The target is a type II toxin-antitoxin system RelE/ParE family toxin from Campylobacterales.

Target sequence: MKLRFEKEFVLSLQRKIQFIALDSLASAKAFQKGILESCEALLEMPYKYRQSLYHDDKNIRDLIYKGYTIIYAIEEEFISVLALINQESYTFKA

Starting antibody Fv, numbered sequentially along each chain: VH: EVKLLESGGGLVQPGGSQKLSCAASGFTFSSKWMSWVRQAPGKGLEWIGEISPSGSKINYTPSLKDKFIISRDNAKNTLYLQMSKVRSEDTALYYCARLLIPLENYWGQGTTLTVSS VL: DIVMTQAAFSNPVTLGTSASISCRSSKSIVTKYGSISLYWYLQKPGQSPQLLIYQLDLQASGVPDRFSSSGSGTDFTLRISRVEAEDVGVYYCAQTLHDPYTFGGGTKLEIK

Co-folded model of the target and the binder:
Amino acid sequence: MKLRFEKEFVLSLQRKIQFIALDSLASAKAFQKGILESCEALLEMPYKYRQSLYHDDKNIRDLIYKGYTIIYAIEEEFISVLALINQESYTFKA
Amino acid sequence: EVKLLESGGGLVQPGGSQKLSCAASGFTFSSKWMSWVRQAPGKGLEWIGEISPSGSKINYTPSLKDKFIISRDNAKNTLYLQMSKVRSEDTALYYCARLLIPLENYWGQGTTLTVSS
Amino acid sequence: DIVMTQAAFSNPVTLGTSASISCRSSKSIVTKYGSISLYWYLQKPGQSPQLLIYQLDLQASGVPDRFSSSGSGTDFTLRISRVEAEDVGVYYCAQTLHDPYTFGGGTKLEIK
Repeated sequence: MKLRFEKEFVLSLQRKIQFIALDSLASAKAFQKGILESCEALLEMPYKYRQSLYHDDKNIRDLIYKGYTIIYAIEEEFISVLALINQESYTFKA
Repeated sequence: EVKLLESGGGLVQPGGSQKLSCAASGFTFSSKWMSWVRQAPGKGLEWIGEISPSGSKINYTPSLKDKFIISRDNAKNTLYLQMSKVRSEDTALYYCARLLIPLENYWGQGTTLTVSS
Repeated sequence: DIVMTQAAFSNPVTLGTSASISCRSSKSIVTKYGSISLYWYLQKPGQSPQLLIYQLDLQASGVPDRFSSSGSGTDFTLRISRVEAEDVGVYYCAQTLHDPYTFGGGTKLEIK
């Protein structure tokens, strides 16, 4: 099983990294590393995290990293990383 | 600074065996999928296969499956390519590469295997 | 296996003008989520391949805006505006949607 990154995720990651880099290049690099390492860890335990609150599919999961939600899908041959969203946007009433 | 350094190339007789090595540094090798790619003289790139972080999953180009064995030693941060029954068409530059993630695309300088007739 | 087809040579170009390099896949390389798993590499003489473009049209880090790529599920074009001498080399398209990963045969960019 291996990772694939969908375009929506990559674009969101790039925008966030560019925004962080305005204040600190070191912080931007650390954020990218943390996101990618968190995604790679899914390969050992794909079902570690709960079903996505954004999708009605048991194979679509939410990985939380530093206030962000990484939405991913578990496929037969790969894990598809679908989106990066701000966790606050889905829980703002809680 | 990611570095991938291939070694173990050289001259091999047809029908022989050879083992190539790739020393990795500058990243967490044990957590990464790794690939072998080759390039025959004056030809294009050919993906040989890939190996999972633990070594438990190995995917090959189907036509090359019986010729090559990919393995890894995570304690030594080293990727291996074992070849058997080599032929003149196996003469190529062999690259160690990380290709899984577009944002982390790295290639070694390659090591040349020459199969002399 | 998905066959990636390229012409061996581009039309020679004058420095500062545009070049186009075509690639065709034998099957669709669109993921079930709509991404296109098309990559472009440049291999300069004596060097390892370097990634230029990924997922159809996203530029790799440090790649100038004059490199762009477009296409559909099977037909793709890399465009190089304002060609410079450092752009000389062989351009490979590749797909990573299905195993085995496959590369085109490469297109050599020539300058008049």

All structures, and all gains, losses and ties in binding, are computed rather than measured.

## Round 1: Heavy 98 and 100

The edits, both in CDR-H3, are heavy arginine 98 to threonine and heavy leucine 100 to isoleucine. The variant is predicted to bind the target about as well as the starting design, which remains the working design. Thr98 gives up the salt bridge to target Glu40, while Ile100 rests against target Lys2 and Phe5, where leucine only grazed Leu3. The changes may offset each other, or both may matter little.

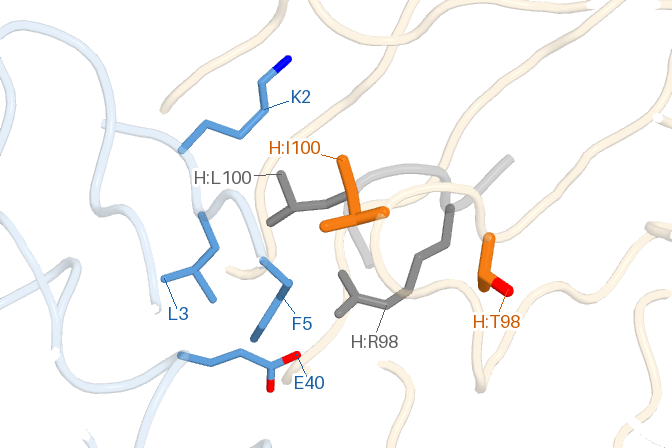
Heavy arginine 98 to threonine and leucine 100 to isoleucine near target Lys2, Leu3, Phe5 and Glu40, with old side chains gray, new ones orange and target residues blue. Each close-up shows one of several predicted models, with close polar atoms joined by dashes; the description keeps to bonds found in a majority of the models.

## Round 2: Light 37

The edit is light serine 37 to asparagine, in CDR-L1. Against the target, this form is expected to perform on a par with the working design, and it is set aside. Neither residue makes steady contact with the target. Heavy Leu103 gains a contact with target Leu13, to no evident benefit.

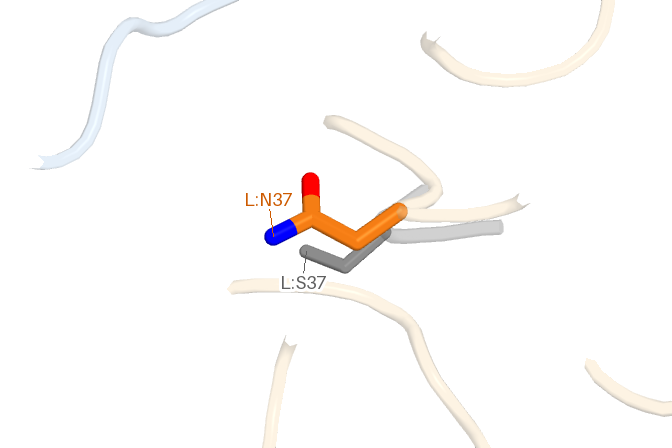
Light serine 37 to asparagine, with no target residue close enough to draw.

## Round 3: Light 32

Changing light lysine 32 to serine, in CDR-L1, is predicted to leave binding about the same, so lysine stays. Both side chains only brush target Glu75, which suggests that the positive charge contributes little in this pose. The salt bridge from heavy Arg98 to target Glu40 disappears again without an apparent penalty.

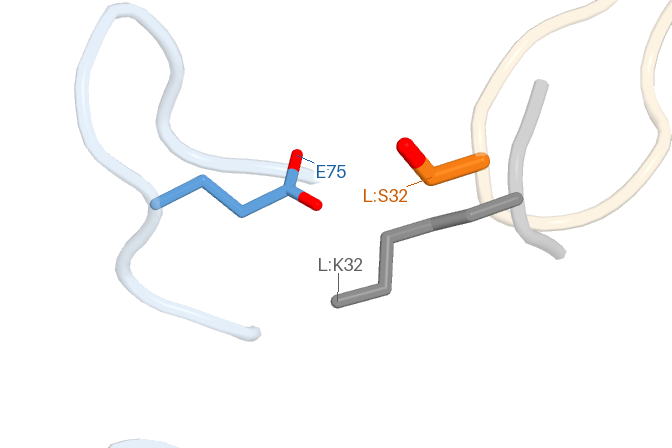
Light lysine 32 to serine beside target Glu75.

## Round 4: Heavy 31

The edit is heavy serine 31 to asparagine, in CDR-H1. The model rates this variant about as good a binder as the working design, which is unchanged. Serine skims target Glu40, and the longer asparagine also reaches Glu37, but these contacts are probably too glancing to count.

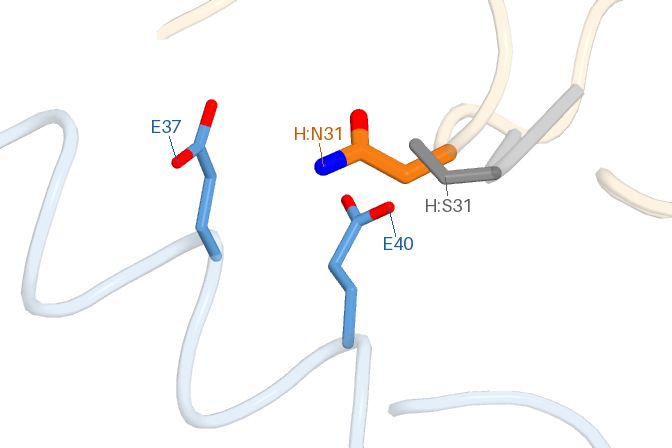
Heavy serine 31 to asparagine near target Glu37 and Glu40.

## Round 5: Light 33 and 96

The edits are light tyrosine 33 to phenylalanine and light threonine 96 to isoleucine. This form is predicted to perform better against the target and becomes the working design.

In CDR-L1, Tyr33 lies against target Glu6, Glu75, Ser80 and Leu82. Phenylalanine keeps that seat and adds Ala73, but lacks the hydroxyl that bonded to Glu75. In CDR-L3, Ile96 loses threonine's faint touch on target Arg4. Elsewhere, light Thr31 gains contact with Arg4, while salt bridges from heavy Arg98 to target Glu40 and from light Asp99 to target Lys2 lapse. These mixed changes do not reveal which edit helps.

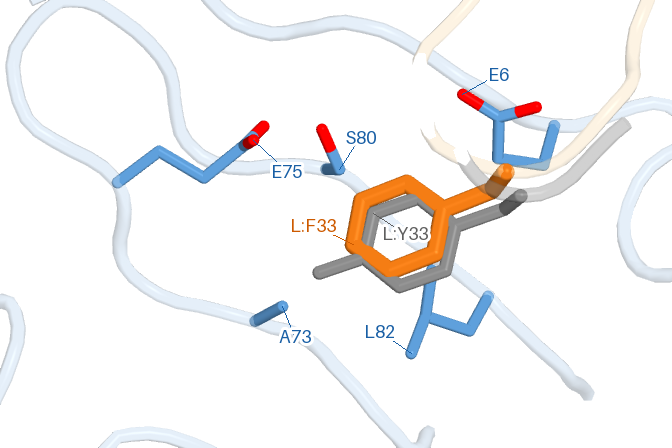
Light tyrosine 33 to phenylalanine among target Glu6, Ala73, Glu75, Ser80 and Leu82.

## Round 6: Light 101

Changing light tyrosine 101 to tryptophan, in CDR-L3, is predicted to weaken binding, and the edit is dropped. Tyrosine forms a hydrogen bond with target Lys2, which tryptophan scarcely reaches. Heavy Trp33 also loses its hold on Lys2 and the Met1 backbone, meeting target Leu43 instead. The bulkier ring, with no hydroxyl to accept a bond from lysine, seems to unsettle this end of the interface.

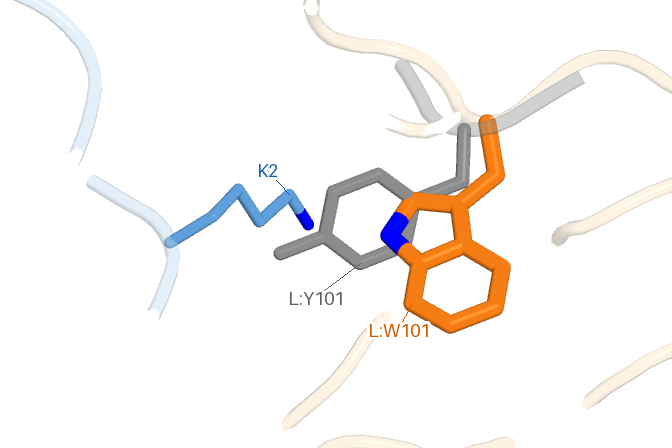
Light tyrosine 101 to tryptophan beside target Lys2, with the old binder laid onto the new pose.

## Round 7: Heavy 104, light 33 and 37

The edits are heavy glutamate 104 to leucine, light phenylalanine 33 back to tyrosine, and light serine 37 to methionine. The variant is predicted to be a better binder and becomes the working design, with light Ile96 retained.

In CDR-H3, Glu104 lay against target Leu36 but close to the like charge of Glu40. Leucine keeps the contact and removes the likely repulsion. Tyr33 restores the hydrogen bond to target Glu75, and Met37 just reaches target Arg4. Any of these could contribute to the gain.

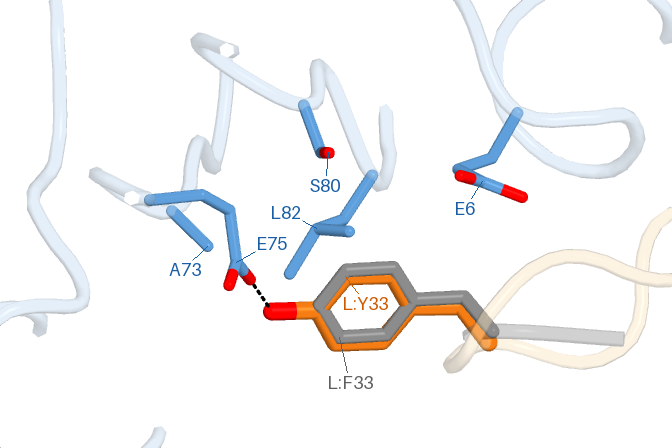
Light phenylalanine 33 to tyrosine among target Glu6, Ala73, Glu75, Ser80 and Leu82.

## Round 8: Heavy 50 and light 35

The edits are heavy glutamate 50 to glycine and light serine 35 to isoleucine. Against the target, this form is predicted to perform far worse than the working design and is discarded. The model cannot place it reliably, so only the old contacts offer clues. Glu50, in CDR-H2, formed a salt bridge with target Lys2. Ser35, in CDR-L1, made hydrogen bonds to target Glu6 and the Lys7 backbone. Neither new side chain can do that work.

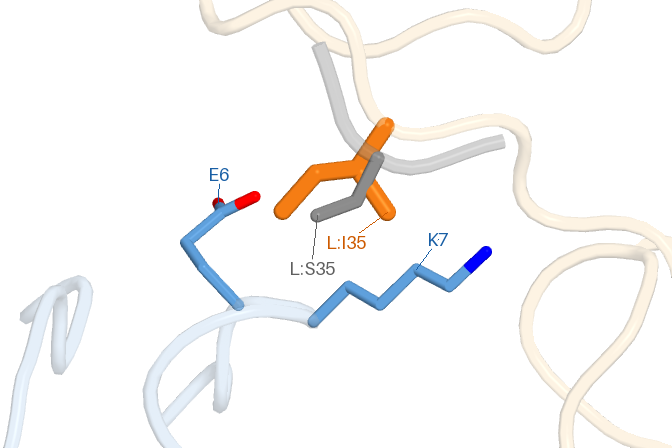
Light serine 35 to isoleucine near target Glu6 and Lys7, with the variant laid onto the earlier design's pose.

## Round 9: Light 29, 33 and 58

In the light chain, isoleucine 29 goes to serine, tyrosine 33 to aspartate and leucine 58 to phenylalanine. Predicted binding falls sharply, with no trustworthy pose, and the working design stands. Aspartate would replace a broad ring with a negative charge between target Glu6 and Glu75. Phenylalanine might crowd the place where Leu58, in CDR-L2, meets target Lys7, Val10 and Leu11. Ile29 had no steady target contact but may support its loop.

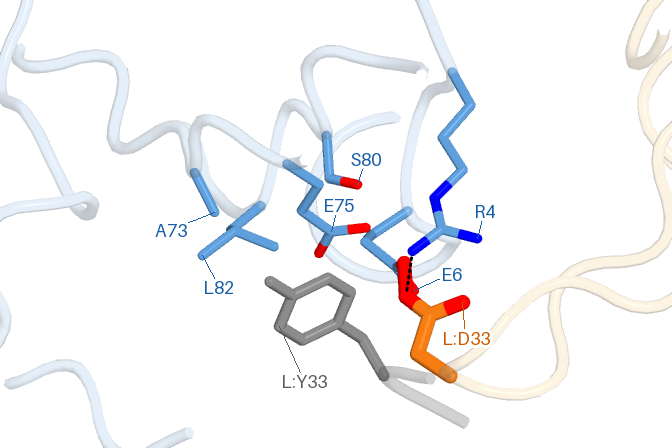
Light tyrosine 33 to aspartate near target Arg4, Glu6, Ala73, Glu75, Ser80 and Leu82.

## Round 10: Heavy 32 and 104, light 55

The edits are heavy lysine 32 to asparagine, heavy leucine 104 to valine and light glutamine 55 to aspartate. The variant is expected to be a worse binder and is not kept. Asn32 loses the salt bridge from CDR-H1 to target Glu40, although heavy Arg98 regains its own. The shorter Asp55, in CDR-L2, cannot donate glutamine's hydrogen bond to the target Phe5 backbone. Val104 still meets target Leu36, so the polar losses are the likelier cause.

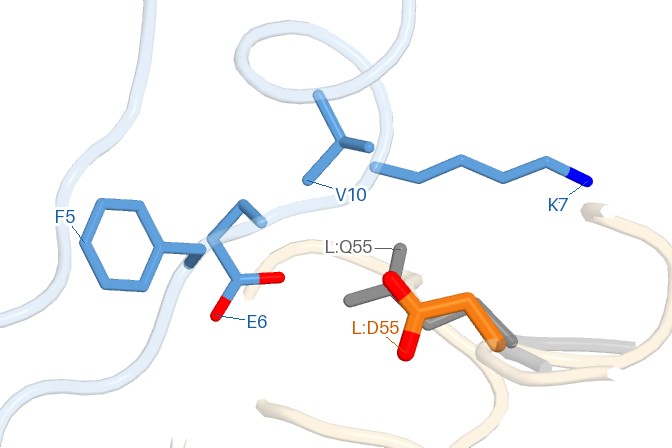
Light glutamine 55 to aspartate near target Phe5, Glu6, Lys7 and Val10.

## Round 11: Light 31, 32 and 54

In the light chain, threonine 31 goes to arginine, lysine 32 to histidine and tyrosine 54 to leucine. This form is predicted to perform worse than the working design and is dropped.

Arg31 trades threonine's hydrogen bond to target Glu6 for salt bridges with Glu6 and Glu75, but sits near the like charge of Arg4. The salt bridge that Lys32 makes to Glu75 in the working design is lost, as is Tyr33's hydrogen bond. At framework position 54, leucine gives up tyrosine's hydrogen bond to target Gln14 and most contact with Val10, while heavy Pro102 settles against target Phe5, Val10 and Leu36. New salt bridges alone do not ensure a predicted gain.

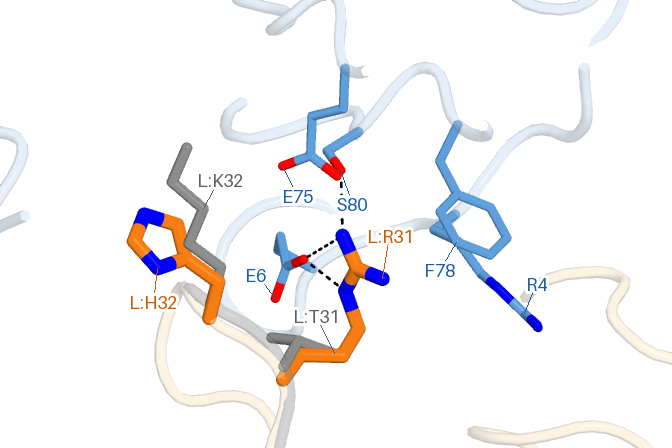
Light threonine 31 to arginine and lysine 32 to histidine near target Arg4, Glu6, Glu75, Phe78 and Ser80.

## Round 12: Light 33, 35 and 58

In the light chain, tyrosine 33 goes to asparagine, serine 35 to arginine and leucine 58 to alanine. The computation predicts much weaker binding and finds no convincing pose, so none is kept. Asparagine and alanine would leave less surface against target Leu82 and the Val10 helix, respectively. Arginine may be too large for serine's place beside the target Lys7 backbone.

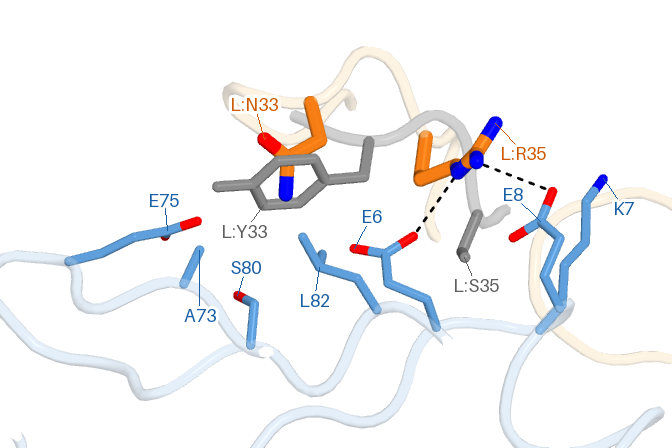
Light tyrosine 33 to asparagine and serine 35 to arginine near target Glu6, Lys7, Glu8, Ala73, Glu75, Ser80 and Leu82.

## Round 13: Heavy 33, light 32 and 35

The edits are heavy tryptophan 33 to serine, light lysine 32 to tyrosine and light serine 35 to phenylalanine. The variant is predicted to be a far worse binder and is discarded; its placement is uncertain. The edits remove the ring against target Lys2, a salt bridge to Glu75, and hydrogen bonds to Glu6 and Lys7. Every bulky replacement for light Ser35 has accompanied a large predicted loss, though always alongside other edits.

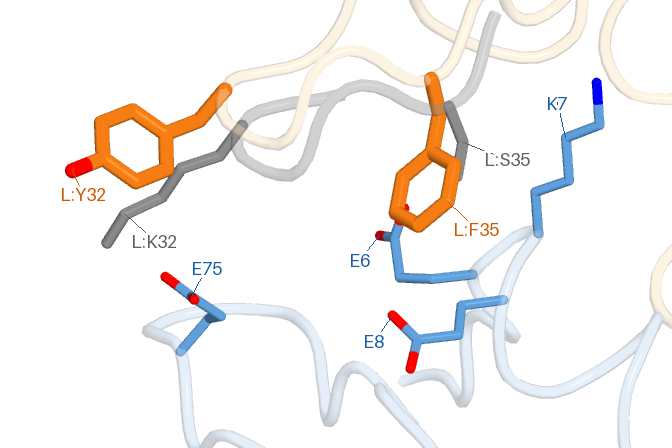
Light serine 35 to phenylalanine and lysine 32 to tyrosine near target Glu6, Lys7, Glu8 and Glu75, with the variant laid onto the earlier design's pose.

## Round 14: Heavy 53

The edit is heavy proline 53 to alanine, in CDR-H2. This form is expected to perform on a par with the working design, so proline stays. Neither residue engages the target steadily, and the loop appears not to need proline's rigidity.

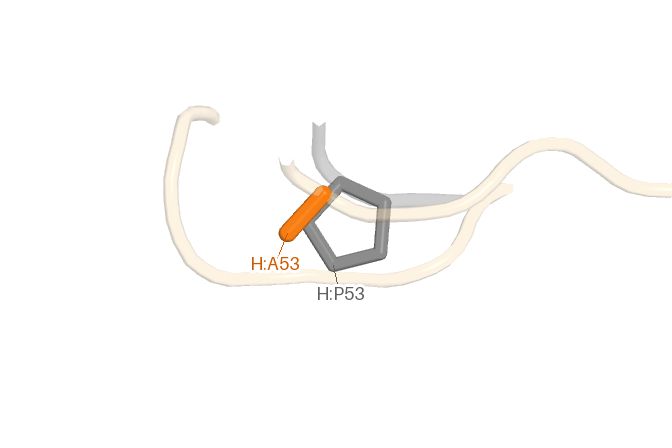
Heavy proline 53 to alanine, with no target residue close enough to draw.

## Round 15: Heavy 31 and 104, light 31

The edits are heavy serine 31 to glycine, heavy leucine 104 to phenylalanine and light threonine 31 to valine. Together they are predicted to weaken binding and are not carried forward. Gly31 loses only a faint contact with target Glu40, and Phe104 still meets Leu36. Valine has threonine's shape without its hydroxyl, so the hydrogen bond to target Glu6 goes, and light Tyr33 also loses its bond to Glu75. These losses offer the most plausible explanation.

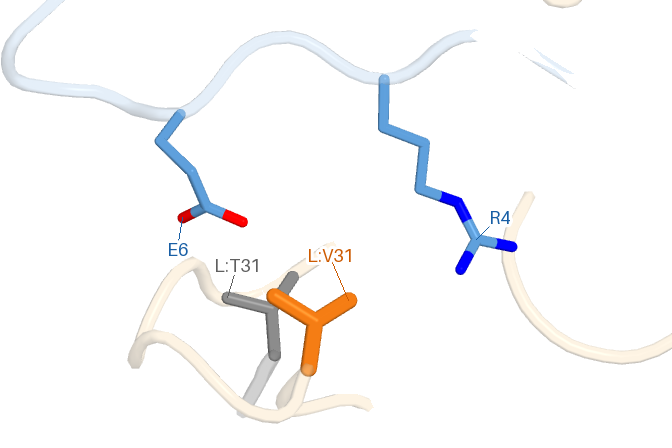
Light threonine 31 to valine near target Arg4 and Glu6.

## Round 16: Light 54 and 97

The edits are light tyrosine 54 to phenylalanine and light leucine 97 to isoleucine. The variant is predicted to bind about as well as the working design, which stands. Phe54 stays against target Val10 but loses the hydrogen bond to Gln14. In CDR-L3, the Ile97 backbone bonds to target Arg4, and Asp99 regains its salt bridge to Lys2. Either the Gln14 bond matters little or these gains compensate.

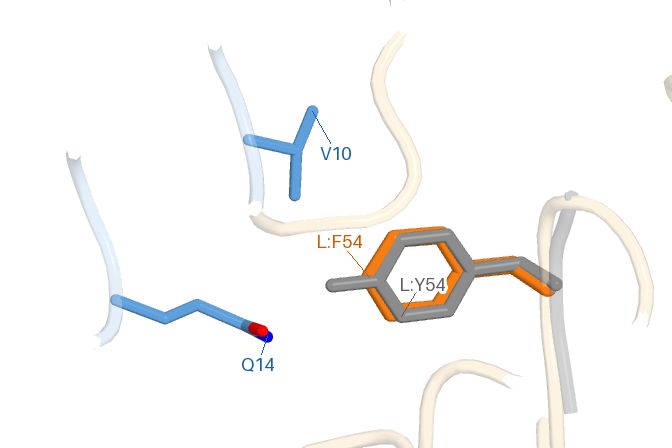
Light tyrosine 54 to phenylalanine near target Val10 and Gln14.

## Round 17: Light 54

The edit is light tyrosine 54 to valine. Against the target, this form is predicted to perform better, and it becomes the working design. Valine loses the bond to target Gln14 and only grazes Val10, but CDR-H3 shifts. Heavy Pro102 now nestles against target Phe5, Val10 and Leu36, while heavy Ile101 and Leu104 let go of Phe5 and Leu36, respectively.

Removing the ring probably makes room for proline on this hydrophobic patch. Leucine at light 54 came with the same shift in round 11, where the accompanying edits may have masked a benefit.

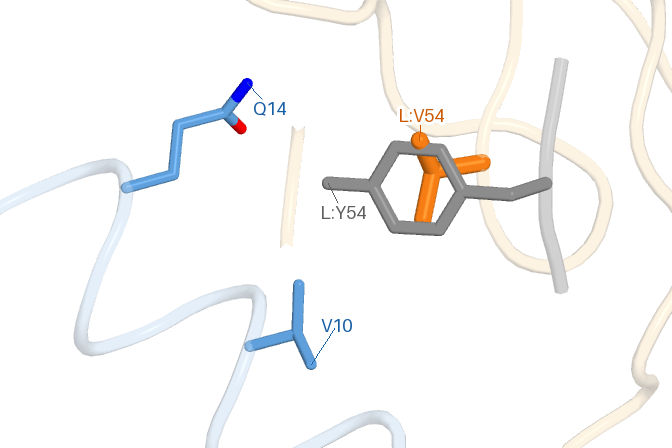
Light tyrosine 54 to valine near target Val10 and Gln14.

## Round 18: Heavy 102, light 54 and 58

The edits are heavy proline 102 to tyrosine, light valine 54 to isoleucine and light leucine 58 to tyrosine. They are predicted to weaken binding and are dropped. Tyr102 keeps proline's contacts and adds target Phe9 and Leu13, while Ile54 makes no steady contact. Tyr58 bonds to target Gln14 but leaves Lys7 and Val10, and light Gln59 loses its backbone bond to Gln14. The larger side chains may push CDR-L2 off the helix.

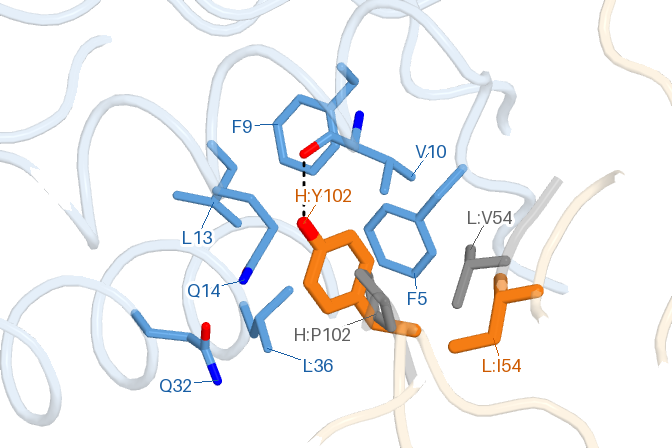
Heavy proline 102 to tyrosine and light valine 54 to isoleucine near target Phe5, Phe9, Val10, Leu13, Gln14, Gln32 and Leu36.

## What the predictions favor

The best design is that of round 17, predicted to bind far better than the start and with a confidently modelled interface. It carries heavy glutamate 104 to leucine, light serine 37 to methionine, light tyrosine 54 to valine and light threonine 96 to isoleucine.

Final sequence: VH: EVKLLESGGGLVQPGGSQKLSCAASGFTFSSKWMSWVRQAPGKGLEWIGEISPSGSKINYTPSLKDKFIISRDNAKNTLYLQMSKVRSEDTALYYCARLLIPLLNYWGQGTTLTVSS VL: DIVMTQAAFSNPVTLGTSASISCRSSKSIVTKYGSIMLYWYLQKPGQSPQLLIVQLDLQASGVPDRFSSSGSGTDFTLRISRVEAEDVGVYYCAQILHDPYTFGGGTKLEIK

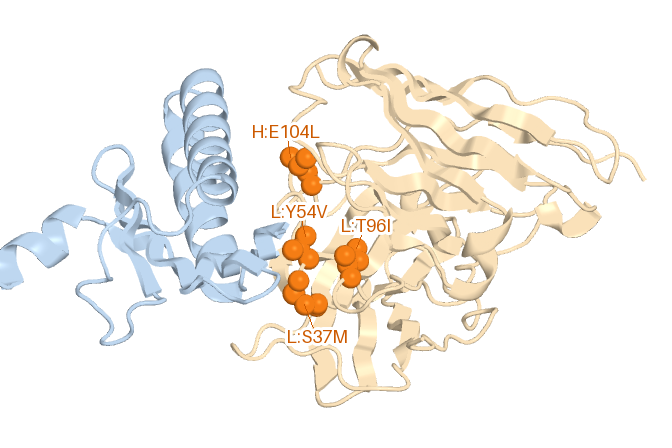
The final complex, with the target pale blue, the binder pale orange and side chains that differ from the start as orange spheres.

On the target's hydrophobic patch of Phe5, Val10, Leu11 and Leu36, the predictions favor compact nonpolar side chains: heavy Pro102 and Leu103, and light Leu58, with valine at light 54 leaving room. Around target Glu6 and the Lys7 backbone, they favor the small hydroxyl groups of light Thr31 and Ser35. An aromatic ring at light 33 suits Ser80 and Leu82, and light Gln55 supplies a donor for the Phe5 backbone.

Target Lys2 is best met by light Tyr101 together with heavy Trp33 and Glu50, and target Glu40 by a positive charge such as heavy Lys32. The predictions argue against acids near Glu40 or Glu75, bulk at light 35, small polar residues at light 33 and tryptophan at light 101. Of these preferences, only those at light 54 and 101 rest on single edits; the others are inferred from contacts and combined changes.